Editing a nanobody against a DprA winged helix domain-containing protein

The target is a DprA winged helix domain-containing protein from Rhizobiaceae.

Target sequence: MSRFEDIEAATLERLRALKAKPEVTINLIDMGMPLNAAGYSQEDILTVLLALEQEKIIALAPGNRLLILKDLPQ

Starting nanobody, numbered sequentially along the chain: EVQLVESGGGLVQPGGSLTLSCAASGFTSSYYITAWYRQAPGKKRELVAAITSSGNIFYMDSVKGRFTISRDNAKNSVYLQMNSLRAEDTAVYYCARYGLIDEGQSSWGQGTLVTVSS

All structures and binding effects described here are computed predictions, and none has been measured.

1. Problem: In the binder's CDR3, Glu103 grazes target Ile29 and Asn64, and Gly104 grazes the same asparagine. What happens on changing glutamate 103 to proline and glycine 104 to aspartate? Solution: Predicted binding is essentially unchanged, and the starting design remains the incumbent. Pro103 rests against target Ile29 and Asn64, while Asp104 finds no lasting partner. Hydrogen bonds elsewhere are gained and lost, with no clear net benefit.

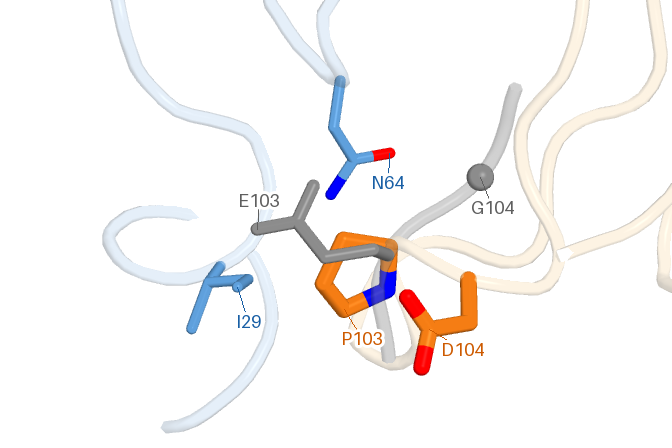
Glutamate 103 to proline and glycine 104 to aspartate near target Ile29 and Asn64, with old side chains gray, new ones orange and target residues blue. These views use one predicted model apiece and draw its polar contacts as dashes; a bond that most other predictions lack is treated as absent in the text.

2. Problem: Binder Tyr31 in CDR1 lies against target Gln42, and Gly99 in CDR3 skims target Leu28, Gln42, Leu46 and Asn64. How does the design fare with tyrosine 31 to aspartate and glycine 99 to valine? Solution: It is expected to be a weaker binder. The complex cannot be modelled reliably, so there are no new contacts to interpret, and either edit could be responsible.

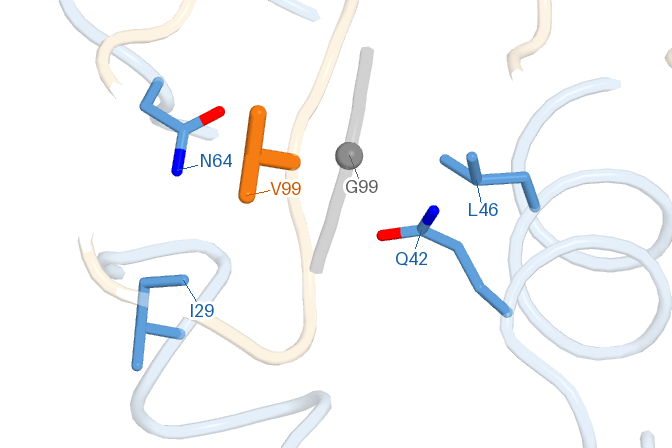
Glycine 99 to valine, with target Ile29, Gln42, Leu46 and Asn64.

3. Problem: Binder Tyr32 in CDR1 only brushes target Leu46, while Phe58 in CDR2 leans on target Gln54. What follows from tyrosine 32 to asparagine and phenylalanine 58 to arginine? Solution: Predicted binding is improved, and this design becomes the incumbent. Asn32 hydrogen-bonds to target Gln42 and sits against it and Leu46. Arg58 lies along target Leu50 and Ala51 and hydrogen-bonds to Gln54, and binder Ser106 gains a bond to target Asn64. Both new side chains plausibly suit a helix that mixes polar and nonpolar groups, but their contributions cannot be separated.

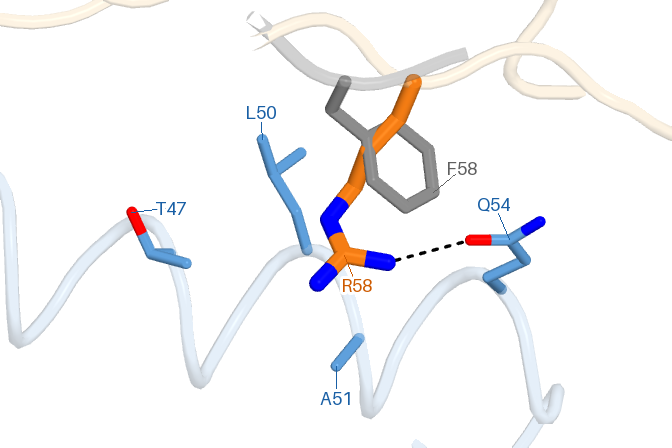
Phenylalanine 58 to arginine, with target Thr47, Leu50, Ala51 and Gln54.

4. Problem: Binder Asn32 now engages target Gln42 and Leu46, and Gly99 makes a backbone hydrogen bond to target Asn64. What if we return asparagine 32 to tyrosine and change glycine 99 to phenylalanine? Solution: The pair is predicted to be harmful. Phe99 keeps the backbone bond and presses on target Asn64, but Tyr32 loses the bond to target Gln42. Binder Leu100, Ser106 and Trp108 also lose contacts, which suggests that the ring at 99 may displace CDR3.

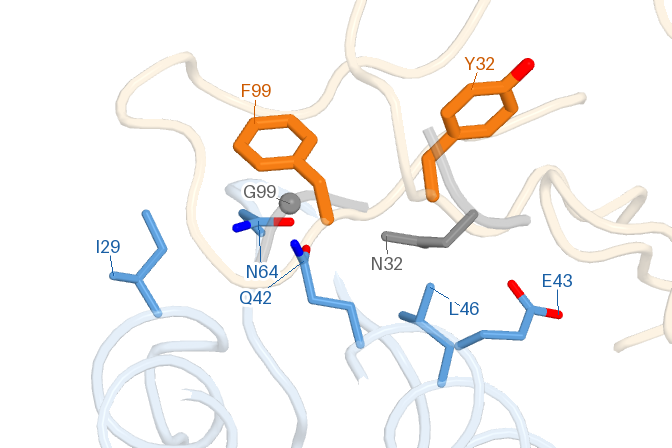
Glycine 99 to phenylalanine and asparagine 32 to tyrosine, with target Ile29, Gln42, Glu43, Leu46 and Asn64.

5. Problem: Binder Ser54 in CDR2 hydrogen-bonds to target Glu43 through its backbone and its hydroxyl. What does serine 54 to histidine do? Solution: The variant is predicted to bind more weakly. His54 still bonds to target Glu43 and rests against it, but the backbone bond disappears, as do some CDR3 contacts. A small residue probably lets this loop approach the carboxylate more closely.

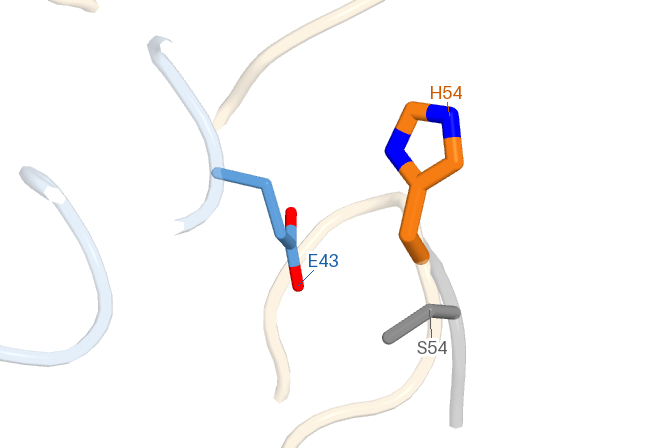
Serine 54 to histidine, with target Glu43.

6. Problem: Binder Asp102 in CDR3 makes only glancing contact with target Ile29. Does aspartate 102 to valine matter? Solution: Predicted binding is reduced. Val102 hardly reaches target Ile29 either, so the contacts do not explain the result.

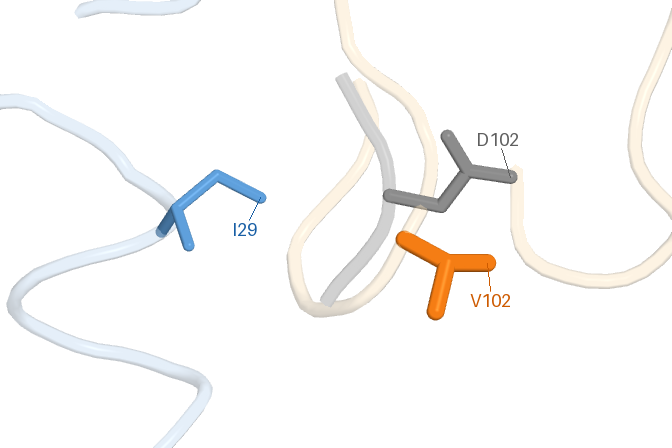
Aspartate 102 to valine, with target Ile29.

7. Problem: In the binder's CDR2, Ser53 hydrogen-bonds to target Glu43, and the backbone of Tyr59 bonds to target Gln54. What should we expect from serine 53 to leucine with tyrosine 59 to tryptophan? Solution: Together they are predicted to be harmful. Trp59 preserves the backbone bond, whereas Leu53 has no hydroxyl and merely skirts target Glu43. A greasy group beside a charge may be unfavorable, although the larger ring at 59 could also contribute.

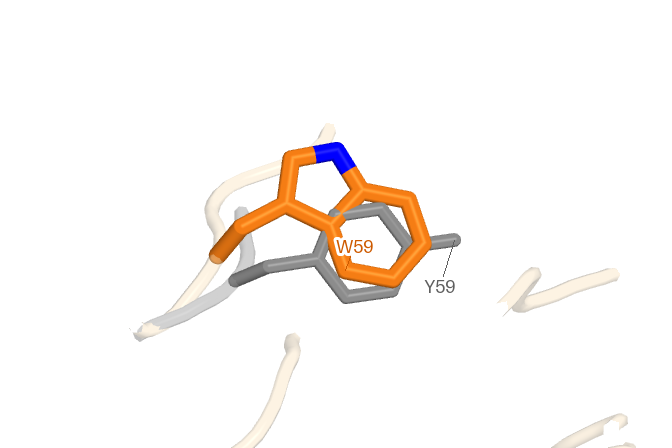
Tyrosine 59 to tryptophan, with no target residue close enough to be drawn.

8. Problem: Binder Tyr59 bonds to target Gln54 through its backbone. What, then, is the effect of tyrosine 59 to arginine alone? Solution: This design is expected to be a weaker binder. Arg59 loses the bond and scarcely meets target Gln54. The aromatic side chain may help hold the backbone in position, which would fit the bond surviving with tryptophan.

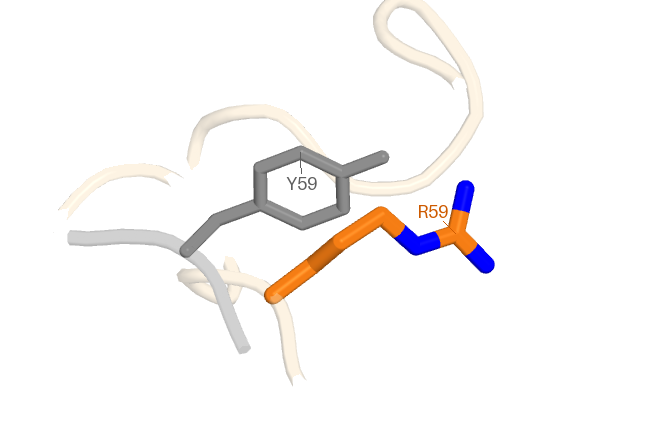
Tyrosine 59 to arginine, with no target residue near enough to show.

9. Problem: Binder Thr52 in CDR2 sits against target Glu43 and hydrogen-bonds to it. How does threonine 52 to lysine fare beside this acidic residue? Solution: Predicted binding is greatly reduced. Lys52 still touches target Glu43, but its hydrogen bond goes to target Thr47. The long side chain probably overshoots the carboxylate, and opposite charges offer little if the geometry keeps them apart.

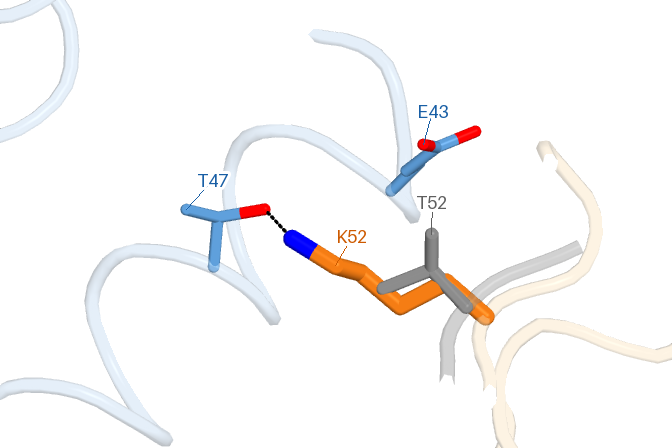
Threonine 52 to lysine, with target Glu43 and Thr47.

10. Problem: Binder Ala50 in CDR2 contacts target Leu50, and the backbone of binder Gly99 bonds to target Asn64. What comes of alanine 50 to tyrosine and glycine 99 to threonine? Solution: The design is predicted to bind more weakly. Both contacts persist, and Thr99 even adds a hydrogen bond to target Gln42. The contacts leave the loss unexplained, though crowding at either formerly small position is possible.

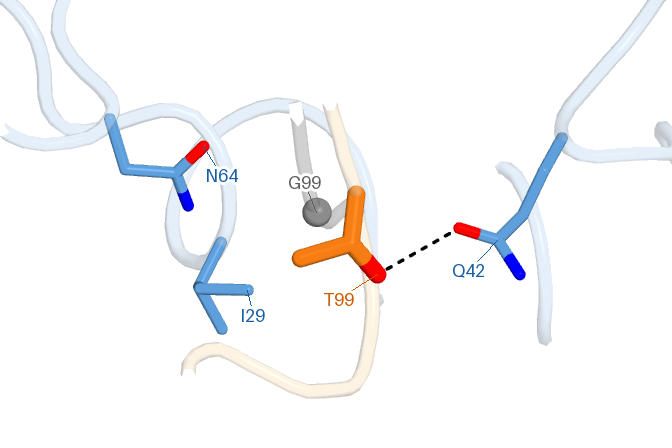
Glycine 99 to threonine, with target Ile29, Gln42 and Asn64.

11. Problem: Binder Asn56 in CDR2 lies at the fringe of target Glu43. What does asparagine 56 to aspartate do? Solution: The edit is predicted to be very harmful. No dependable bound arrangement emerges, so the reason is uncertain. Since the side chain hardly changes size, repulsion between the new negative charge and target Glu43 is a likely cause.

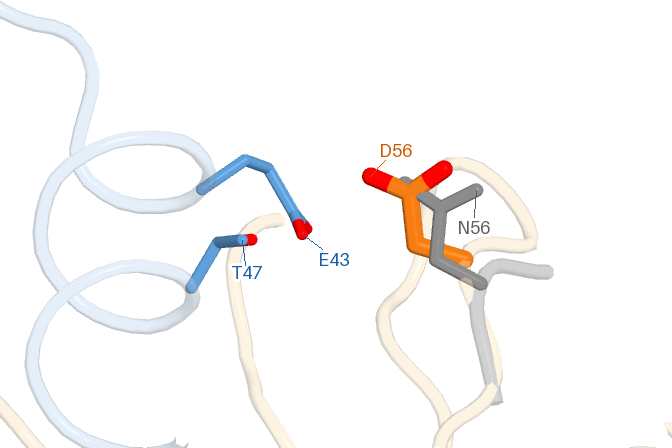
Asparagine 56 to aspartate, with target Glu43 and Thr47.

12. Problem: Binder Ile33 in CDR1 nestles against target Leu46 and Leu50. What is the effect of isoleucine 33 to valine? Solution: The variant is predicted to bind more tightly and replaces the round 3 design as the incumbent. Val33 reaches the same leucines, and binder Arg58 now also lies against target Gln54. Removing a carbon may let the surfaces settle closer while keeping the contact hydrophobic.

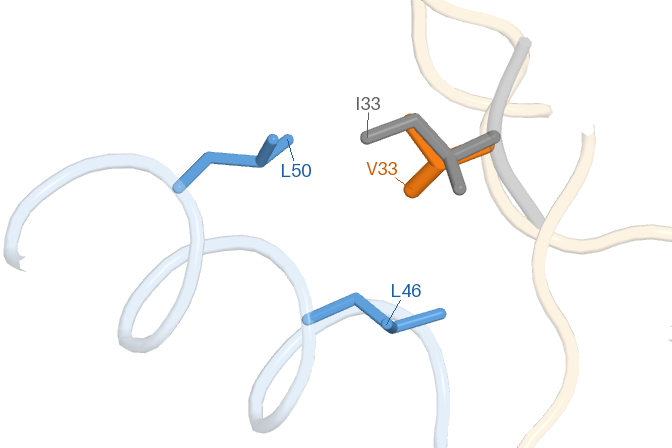
Isoleucine 33 to valine, with target Leu46 and Leu50.

13. Problem: In this incumbent, Asn32 rests on target Gln42 and Leu46, while Gly99 lightly brushes target Leu28, Ile29 and Gln42. What happens with asparagine 32 to tyrosine and glycine 99 to isoleucine? Solution: The result is expected to be a far weaker binder. Its placement on the target is too uncertain to give contacts. Every replacement of Gly99 so far accompanies a predicted loss, suggesting limited room or a need for flexibility, but none comes alone.

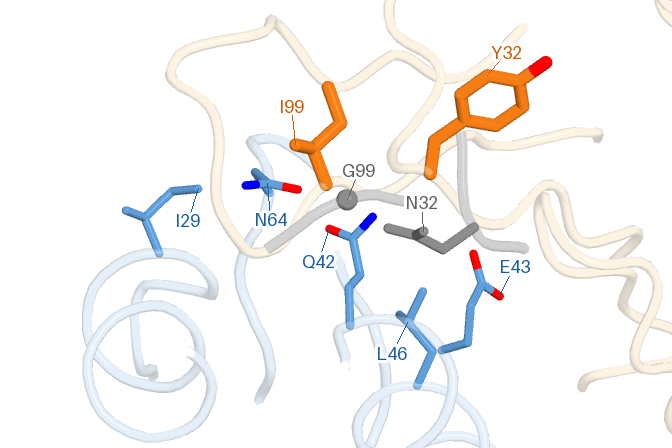
Glycine 99 to isoleucine and asparagine 32 to tyrosine, with target Ile29, Gln42, Glu43, Leu46 and Asn64.

14. Problem: Binder Asn32 touches target Gln42 and Leu46, and Ser106 in CDR3 hydrogen-bonds to target Asn64. How do asparagine 32 to serine and serine 106 to valine fare? Solution: Predicted binding is sharply reduced. Ser32 bonds to target Gln42 but no longer reaches Leu46, and Val106 has no stable partner. Binder Arg58, Glu103 and Trp108 also lose contacts. The shorter side chain at 32, the missing hydroxyl at 106, or both may be responsible.

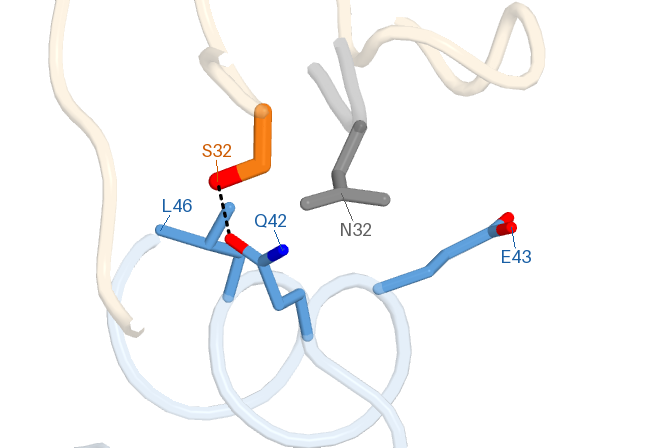
Asparagine 32 to serine, with target Gln42, Glu43 and Leu46.

15. Problem: Binder Tyr59 has its backbone bond to target Gln54, and Ile101 in CDR3 lies against target Asn36 and Gln42. What follows from tyrosine 59 to valine and isoleucine 101 to valine? Solution: The combination is predicted to be harmful. Val101 keeps those contacts and adds target Met33, but Val59 loses its bond, and binder Ser54 loses its backbone bond to target Glu43. As in round 8, removing the ring at 59 may unsettle CDR2, though that edit is not isolated here.

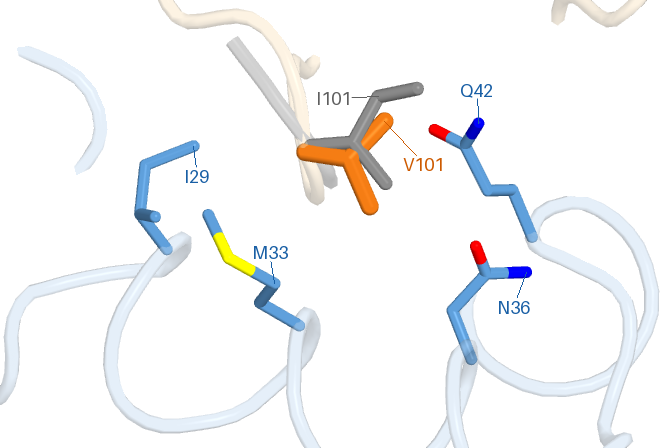
Isoleucine 101 to valine, with target Ile29, Met33, Asn36 and Gln42.

16. Problem: Binder Arg58 spans target Leu50, Ala51 and Gln54, hydrogen-bonding to the last, while Tyr98 in CDR3 meets target Leu46 and Leu60. What do arginine 58 to isoleucine and tyrosine 98 to threonine do? Solution: The design is predicted to bind far more weakly. There is no trustworthy model of the complex. Both replacements are shorter and branch near the backbone, so they may fail to reach the target's leucines.

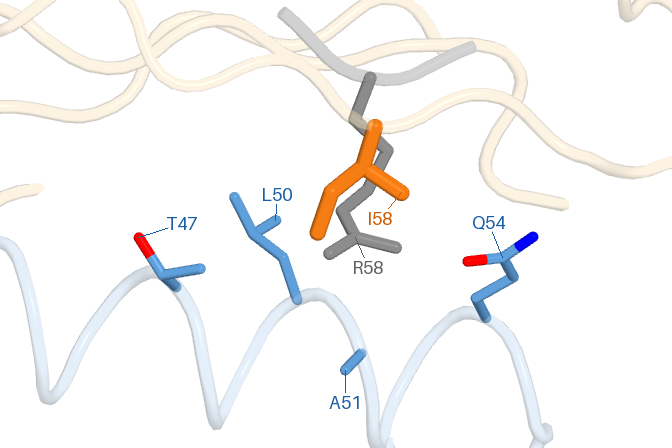
Arginine 58 to isoleucine, with target Thr47, Leu50, Ala51 and Gln54.

17. Problem: Binder Leu100 in CDR3 sits among target Leu28, Gly32, Gln42, Ile45 and Leu46, with backbone bonds to target Met33 and Gln42. What happens with leucine 100 to valine? Solution: Predicted binding is reduced. Val100 retains target Gln42, Ile45 and Leu46 but loses Leu28, Gly32 and the bond to Met33. Valine appears too short to fill this pocket.

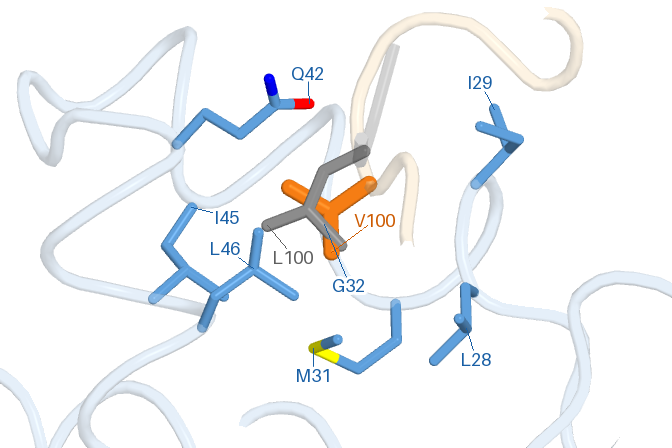
Leucine 100 to valine, with target Leu28, Gly32, Gln42, Ile45, Leu46 and their neighbors.

18. Problem: Binder Ser53 hydrogen-bonds to target Glu43, and binder Tyr98 covers target Leu46 and Leu60. What results from serine 53 to asparagine and tyrosine 98 to leucine? Solution: This design is expected to be a stronger binder and becomes the incumbent. Leu98 keeps the leucine contacts, while Asn53 only grazes target Glu43. Binder Arg45 gains a bond to the backbone of target Leu60, and binder Asp102 and Gln105 meet target Met33 and Ile29, respectively, although some contacts with target Asn64 go. Leucine may fit the hydrophobic patch more snugly, but neither edit is tested alone.

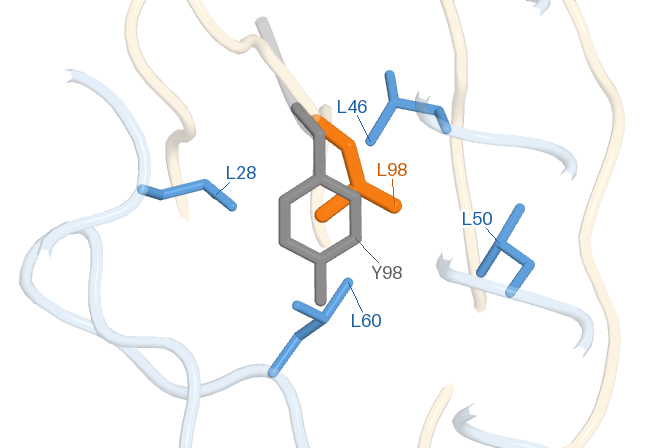
Tyrosine 98 to leucine, with target Leu28, Leu46, Leu50 and Leu60.

The round 18 design is the best overall and is predicted to bind far more tightly than the start. It carries Asn32 and Arg58 from round 3, Val33 from round 12, and Asn53 and Leu98 from round 18.

Final sequence: EVQLVESGGGLVQPGGSLTLSCAASGFTSSYNVTAWYRQAPGKKRELVAAITNSGNIRYMDSVKGRFTISRDNAKNSVYLQMNSLRAEDTAVYYCARLGLIDEGQSSWGQGTLVTVSS

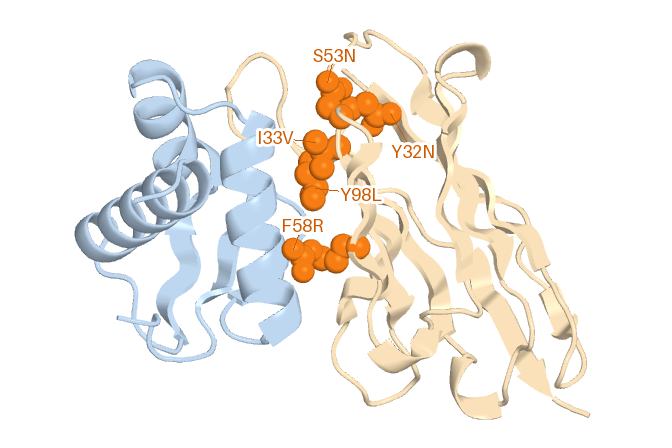
The final complex, with the target pale blue, the binder pale orange and side chains that differ from the start as orange spheres.

What does this target want from a binder? The predictions favor well-sized aliphatic side chains around target Leu46: valine at binder position 33, leucine at 100 to reach target Leu28 and Gly32, and leucine at 98, tested only with Asn53. Beside these they favor the pairing of binder Asn32 and Arg58, which meet target Gln42 and Gln54 and the neighboring leucines. Target Glu43 is best served by small, neutral hydrogen-bond donors, binder Thr52 and Ser54, while the bond from position 53 appears dispensable. Binder Tyr59 and Asp102 are worth keeping. Framework residues Tyr37, Arg45, Glu46, Leu47 and Trp108 extend the binder's modelled interface, though no round tests them.

The predictions disfavor a negative charge at binder position 56, long or bulky side chains at 52 and 54, and a shorter one at 100. With less certainty, because the edits come in pairs, they also argue against replacing binder Gly99 or Ser106.